# Reading a minibinder interface through its mutations

The target is a DUF4272 domain-containing protein from Thermoactinomycetaceae.

Target sequence: MISDVMLERKQRSEAKLKANGVPVHPRLVYEESESAFRFQTAQDVAKRAFALYNLLGVIFYEKPEEIVDWVKNEGLWSTLSPKEREICEIPVSDLDEGEKVWKLRAMQSHRITWRTEALWALLWAMGEIEGLEWPTGQCDASWIGHIMPSLGDPTEPFIQNAQLRPVSEILDEADLVYRLMWAIQEEGEKIPEDIETFTVYERFVALEWLTHGLQWDELTE

Starting minibinder: MKRKPAFTTEELYRLLGIIFEEYVEENEDDDLDEDEAEEFREQLIDSARNVKKLEIMFEFFYN

Computed backbone of the complex, before any changes:
């Protein structure tokens, strides 16, 4: 039986979907009660954000070994998922053109660059970003660089000082994104064409990881 | 001294073009769906835009 809190949340999400022309499944229940959720800690969210930031850096920085060394020296290598560690072990330095093409394909760079949006959602959940706008585009990546530690700096302040927004705010967004994902998957031709579906997907991955006690690779391919 | 990204923007667009050409060649003998191929091409273009944003995001990381 759906709790009053989760029912009211469902109704708010459905109203927002309707207001924006997104199909609604009127019988879709996300979770029946808030007791179903298993939140990651604020410190684990900060570690996950750091992992995503450095995964993106490893793909596109000229000396990815420096990033890998930094992550290891800070004691944070284990916060990368197994699949992310495989990517971080693919060198980019001193590659000829064919090797660069091979590496970009092996890293699935056309998909992994979207992890910026998952990182954005986690930073929002930490209160570092004011809001998640209706998903019609991409985040303002320049803010991320101002939030995250610089290469070689201590990471402990970022991690130890991490806080999360109130549970109710995070769950409001998680419920909305869950219903957006259903609509994209089941009613894709009826979705307004200005919806950025990869942004929705990345928010879904981040928020489900945050709220359901999951391992990152359970949510991504 | 400034640290550098792995790819210039011009180089990345060229490499993504090669990736798309390989995708087309790999699917020549299959029923290549024109809509599916166009979606993949759009994903590659969006990836290049994301890389440009990543350079901005990493400004402090690189400097």
């Amino acid at each position: 039986m759906i709790s009053d809190v989760m029912l009211e949340r469902k109704q708010r999400s459905e109203a927002k979907l309707k207001a924006n022309g997104v199909p609604v499944h009127p019988r879709l229940v996300y979770e029946e009660s808030e007791s179903a959720f298993r939140f990651q800690t604020a410190q684990d969210v900060a570690k996950r954000a750091f992992a995503l930031y450095n995964l993106l850096g490893v793909i596109f920085y000229e000396k990815p070994e420096e990033i890998v060394d930094w992550v290891k020296n800070e004691g944070l290598w284990s916060t990368l998922s197994p699949k992310e560690r495989e990517i971080c072990e693919i060198p980019v330095s001193d590659l000829d053109e064919g090797e660069k093409v091979w590496k970009l394909r092996a890293m699935q760079s056309h998909r992994i660059t979207w992890r910026t949006e998952a990182l954005w959602a986690l930073l929002w959940a930490m209160g570092e970003i004011e809001g998640l706008e209706w998903p019609t585009g991409q985040c303002d990546a320049s803010w991320i660089g101002h939030i995250m530690p610089s290469l070689g700096d201590p990471t402990e302040p970022f991690i130890q000082n991490a806080q999360l927004r109130p549970v109710s705010e995070i769950l409001d967004e998680a419920d909305l994104v869950y219903r957006l994902m259903w609509a994209i998957q089941e009613e894709g031709e009826k979705i307004p064409e200005d919806i950025e579906t990869f942004t929705v997907y990345e928010r879904f991955v981040a928020l489900e990881w945050l709220t359901h006690g999951l391992q990152w690779d359970e949510l991504t391919e | 001294m400034k640290r550098k990204p792995a790819f210039t923007t011009e180089e990345l667009y060229r490499l993504l073009g090669i990736i798309f050409e390989e995708y087309v060649e790999e699917n020549e003998d299959d029923d290549l769906d024109e809509d599916e191929a166009e979606e993949f091409r759009e994903q590659l273009i969006d990836s290049a835009r994301n890389v440009k944003k990543l350079e901005i995001m990493f400004e402090f990381f690189y400097n």

Every structure and binding outcome described here is a computed prediction, not a measurement.

## 1. What do Met57→Asp, Phe60→Tyr and Phe61→Tyr do to the binder?

Predicted binding is weaker, so the starting design remains the current lead. Met57, on the binder's second helix, normally rests against target Tyr53, Leu56, Ala141 and Ile144. In the binder's tail, Phe60 meets target Gly145 and His146, while Phe61 reaches a patch including target Ile67 and Trp70. The variant has no reliable placement, plausibly because these largely greasy surfaces receive a charge and two hydroxyls.

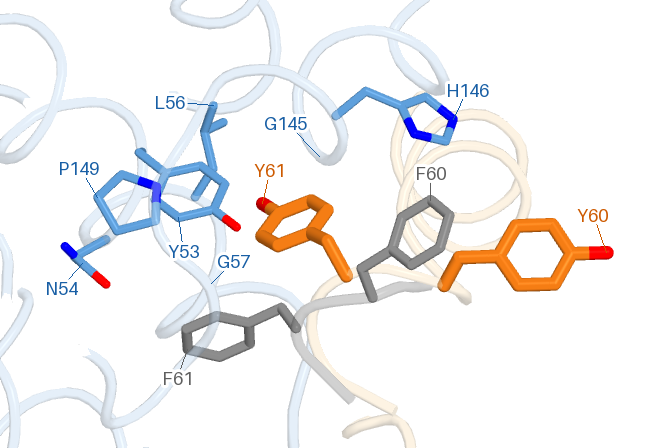
Binder Phe61→Tyr and Phe60→Tyr, with old side chains in gray, new ones in orange, and target residues including Tyr53, Gly145 and His146 in blue. The close-ups each come from a single predicted structure, whose polar contacts are dashed; the text goes by what most predictions agree on, which may be fewer bonds.

## 2. How do Phe40→Tyr and Tyr62→Phe fare?

Predicted affinity rises, and this variant becomes the current lead. Binder Phe62 keeps the contact with target Tyr61 and adds target Leu151, while binder Phe60 gains a backbone hydrogen bond to target Ser150. A better-seated tail could explain the gain, although position 40, which makes no lasting target contact in either form, may contribute indirectly.

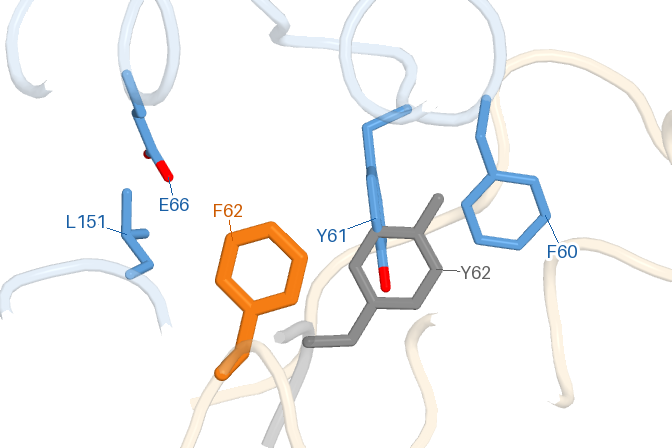
Binder Tyr62→Phe beside target Tyr61, Glu66 and Leu151.

## 3. What follows from Lys4→His, Leu54→Phe and Glu55→Phe?

The modelled interaction gets much weaker. In the current lead, Lys4 pairs its backbone with target Glu62, Leu54 nestles against target Leu56 and Phe60, and Glu55 touches the same Phe60. Two new rings might crowd that patch, but the variant's position is too uncertain to tell.

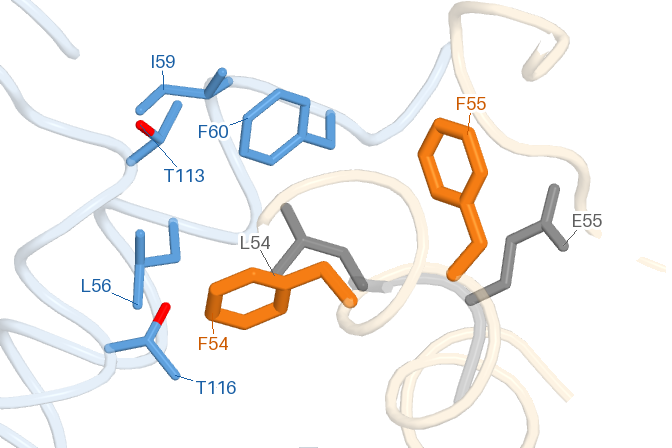
Binder Leu54→Phe and Glu55→Phe near target Leu56, Ile59 and Phe60.

## 4. What about Phe7→Leu with Phe58→His?

Predicted affinity falls sharply, and no dependable binding arrangement emerges. Binder Phe7 ordinarily lies against target Lys100 and Leu104, and binder Phe58 against target Tyr53, Leu56, Gly57, Phe60 and Tyr61. Leucine is smaller and histidine more polar, so either could sacrifice hydrophobic packing.

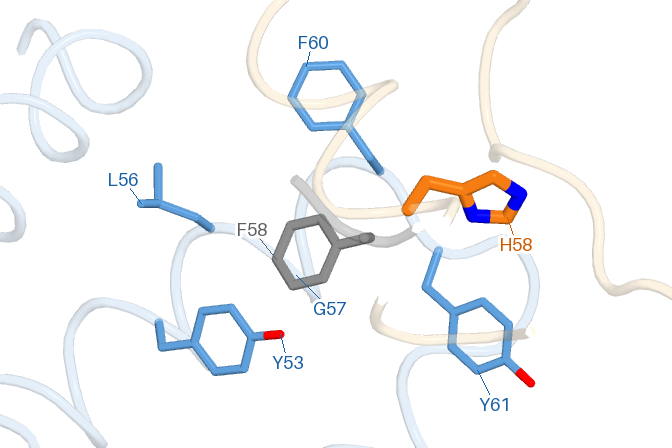
Binder Phe58→His among target Tyr53, Leu56, Gly57, Phe60 and Tyr61.

## 5. How does Ala6→Ile affect the design?

The mutation is computed to be unfavorable. This binder loop residue keeps its backbone hydrogen bond to target Phe60, adds one to target Lys100, and now presses against target Phe60, Glu62 and Lys103. Farther away, binder Leu16 replaces Leu15 against target Leu104, and binder Glu26 loses its salt bridge to target Arg105. The bulkier side chain may buy local contacts by shifting the first helix.

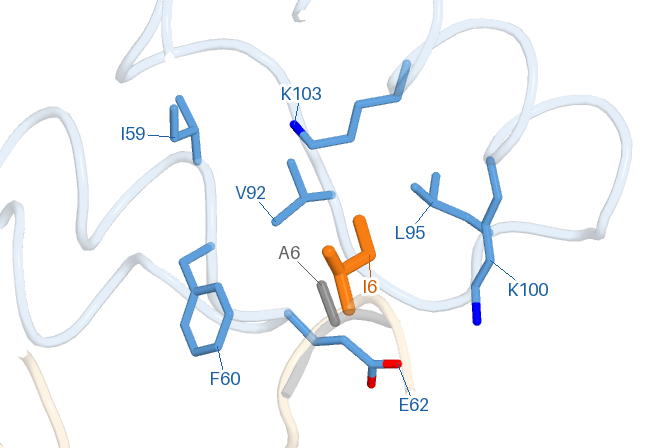
Binder Ala6→Ile with target Phe60, Glu62, Lys100 and Lys103.

## 6. Where do Glu11→Ile, Glu22→Asp and Leu44→Phe take the binder?

The predicted effect is strongly negative, leaving no trustworthy model of the complex. Binder Glu11 and Glu22 normally form salt bridges with target Lys100 and Arg105, respectively, while Leu44 has no consistent partner. Isoleucine removes one charge and aspartate shortens the other's reach, a possible explanation that does not rule out harm from Phe44.

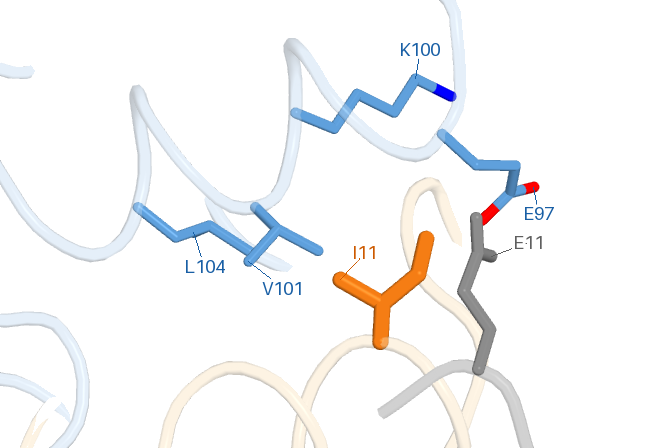
Binder Glu11→Ile alongside target Glu97, Lys100, Val101 and Leu104.

## 7. What happens with Ala6→Ser and Phe62→Tyr?

Predicted binding is far weaker, and the binder cannot be placed with confidence. In the current lead, Ala6 bonds to the backbone of target Phe60, and Phe62 contacts target Tyr61 and Leu151. Since the starting design accommodates Tyr62, suspicion leans toward serine unsettling the loop, though this round does not isolate it.

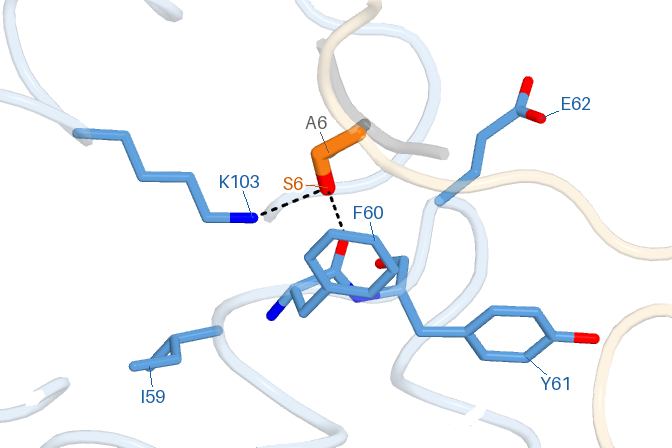
Binder Ala6→Ser near target Phe60, Tyr61 and Glu62.

## 8. How do Glu11→Gln, Asp46→Met and Phe61→Trp compare?

Predicted affinity is about the same, so the current lead stays. Binder Gln11 gives up the salt bridge to target Lys100, while Met46 preserves contact with target Trp114. Binder Trp61 gains a hydrogen bond to target Tyr53 but loses contact with target Trp70 and a backbone bond to target Leu151. Gains and losses may cancel.

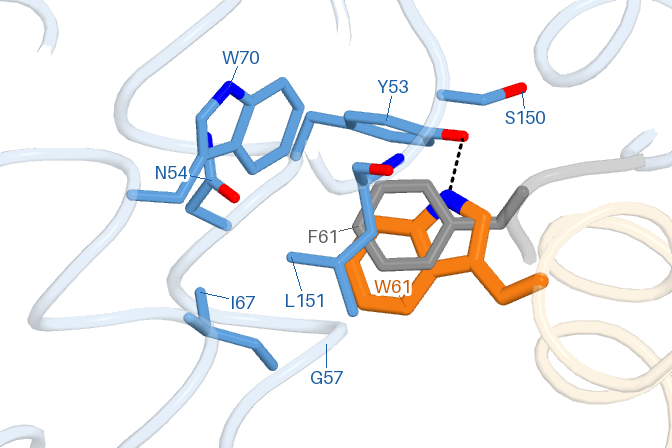
Binder Phe61→Trp among target Tyr53, Ile67, Trp70 and Leu151.

## 9. What comes of Leu12→Phe, Arg14→Met and Glu55→Ala?

The combination is computed to be highly unfavorable. The original binder residues supply packing against target Leu104, a salt bridge to target Glu97 and contact with target Phe60, respectively. Methionine cannot maintain that charge pair, but without a credible bound structure the blame cannot be assigned.

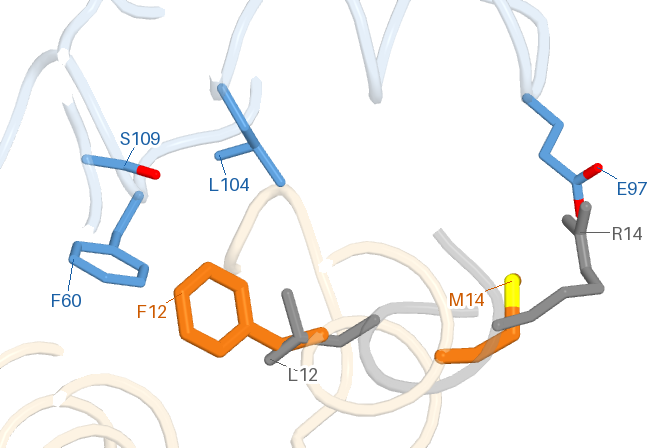
Binder Leu12→Phe and Arg14→Met with target Glu97 and Leu104.

## 10. What does Glu55→Val do alone?

The modelled interaction gets weaker. Valine still touches target Phe60, but binder Arg3 loses a salt bridge to target Glu66, and binder Phe60 loses its backbone bond to target Ser150. The local contact does not explain the result; valine's poorer fit in helices might.

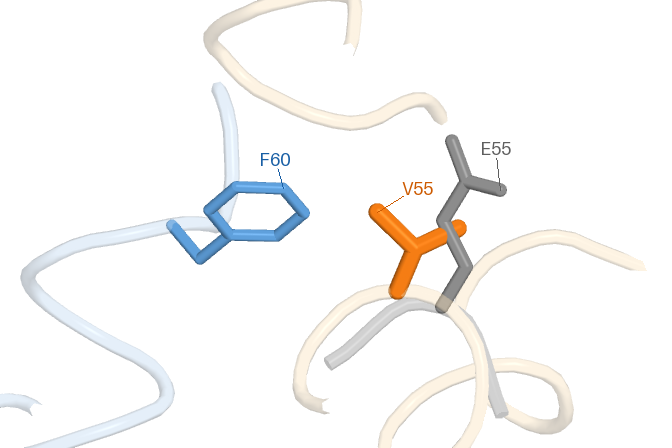
Binder Glu55→Val beside target Phe60.

## 11. How does the binder respond to Lys4→Leu, Pro5→Val and Leu15→Arg?

Predicted affinity falls steeply, with no convincing docked arrangement. Binder Lys4 and Pro5 normally meet target Glu62 and Phe60, and binder Leu15 tucks among target Glu97, Lys100, Val101 and Leu104. Arginine may be hard to bury there, and losing proline may loosen the loop.

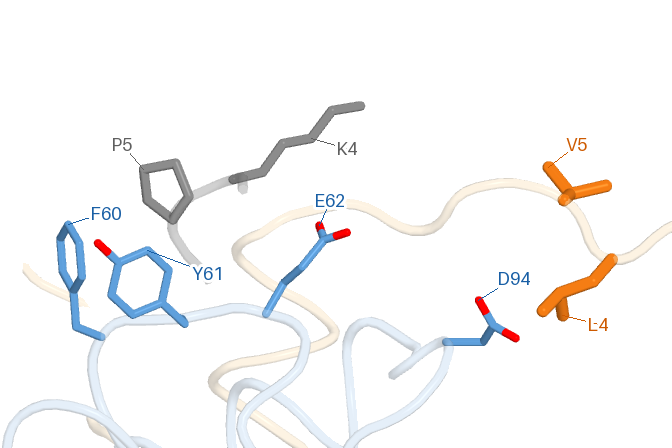
Binder Lys4→Leu and Pro5→Val, overlaid on the earlier design's pose, near target Phe60, Tyr61 and Glu62.

## 12. What is the effect of Ser47→Leu?

Predicted binding is much stronger, making this the current lead. On the binder's second helix, serine contacts only target Thr113, whereas leucine also reaches target Met107 and Gln108. It probably fills underused space with nonpolar surface. Binder Gln43 also gains a hydrogen bond to target Gln108, and binder Ile19 replaces Ile18 against target Val101.

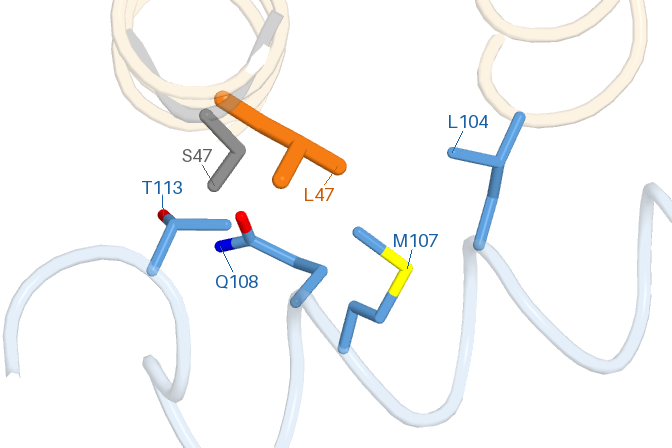
Binder Ser47→Leu among target Leu104, Met107, Gln108 and Thr113.

## 13. How does Met1→Gln play out?

The predicted effect is essentially neutral, and the mutation is not kept. Binder Met1 only grazes target Glu66, and glutamine finds no steady partner, suggesting that this end of the chain contributes little.

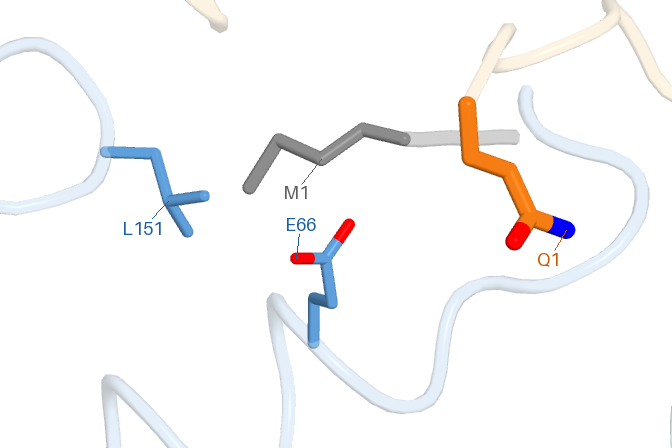
Binder Met1→Gln with target Glu66 and Leu151.

## 14. What do Arg3→Ser, Val51→Tyr and Phe62→Tyr do together?

The modelled interaction gets stronger, and all three enter the current lead. Where binder Val51 only brushes the surface, Tyr51 lies against target Phe60 and Met107 and hydrogen-bonds to that phenylalanine's backbone. Binder Ser3 retains contact with target Tyr61 and bonds to the backbone of target Lys63. Binder Tyr62 keeps target Tyr61 and Leu151 as neighbors but loses Glu66. The new hydrogen bonds plausibly help, though no single mutation can claim the gain.

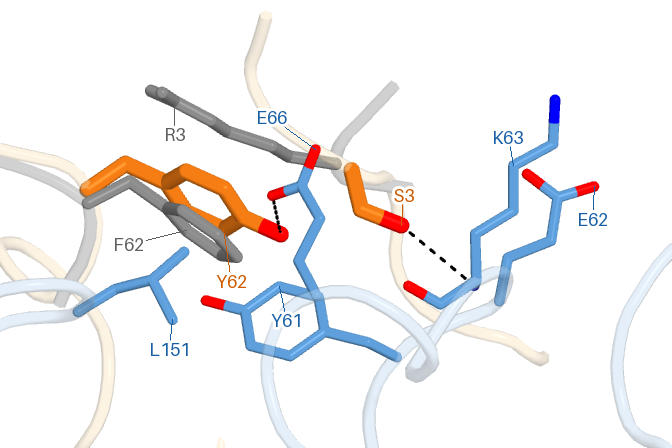
Binder Phe62→Tyr and Arg3→Ser near target Tyr61, Lys63, Glu66 and Leu151.

## 15. What results from Met1→Arg and Phe58→Tyr?

Predicted binding is roughly unchanged, so neither is carried forward. Binder Arg1 skims target Glu66 just as methionine does. Binder Tyr58 preserves the ring's packing and adds hydrogen bonds to the backbones of target Tyr53 and Gly57, while binder Leu54 and Met57 lose touch with target Ile59 and Thr116, respectively. Those losses, or the cost of stripping water from the hydroxyl, may offset the new bonds.

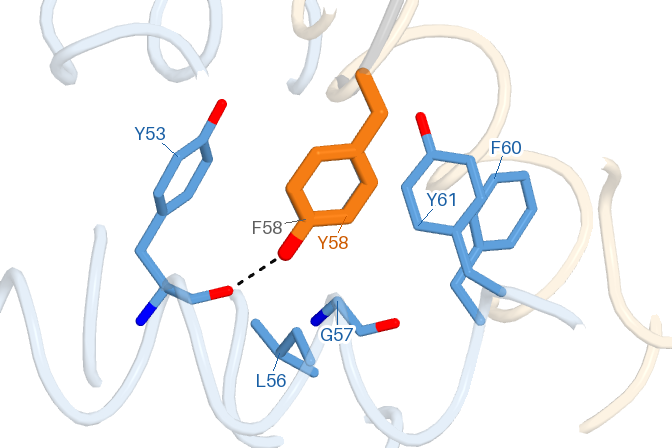
Binder Phe58→Tyr among target Tyr53, Leu56, Gly57, Phe60 and Tyr61.

## What this target wants from a binder

The best design is that of round 14, with predicted binding far stronger than the start. It carries Arg3→Ser, Phe40→Tyr, Ser47→Leu and Val51→Tyr, with position 62 back to tyrosine.

Final sequence: MKSKPAFTTEELYRLLGIIFEEYVEENEDDDLDEDEAEEYREQLIDLARNYKKLEIMFEFFYN

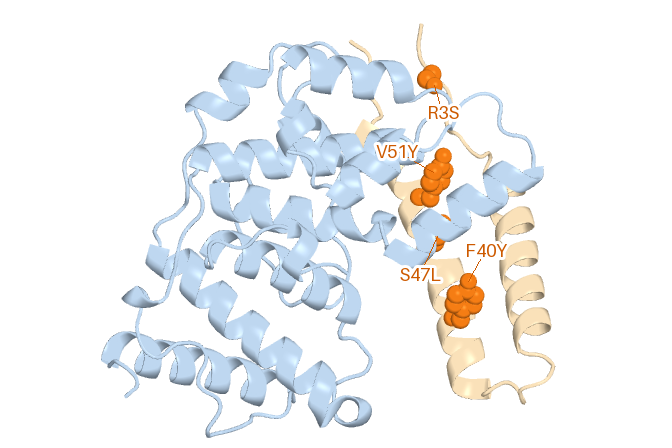
The whole final complex, with the target in pale blue, the binder in pale orange and side chains that differ from the start as orange spheres.

The predictions favor a broad hydrophobic face on the binder's second helix and tail. Leu54, Met57, Phe58 and Phe61 cover the region around target Tyr53, Leu56 and Phe60. Leucine at binder position 47, against target Met107 and Gln108, is the clearest individual gain. Binder Tyr51 and Ser3, both bonding to target backbone, are favored as part of a group. Positions 58, 61 and 62 appear to accept some exchanges among large aromatic residues.

Along the binder's opening loop and first helix, the models favor nonpolar Phe7, Leu12, Leu15 and Ile19 around target Leu104. Complementary charges border them: binder Glu11 pairs with target Lys100, binder Arg14 with target Glu97, and binder Glu22 and Glu26 with target Arg105.

The predictions argue against isoleucine at binder position 6 and valine at 55. More tentatively, since those mutations come in groups, they discourage charges at 15 or 57, histidine at 58 and extra rings at 54 and 55. An added contact seems worthwhile only when the rest of the interface can accommodate it.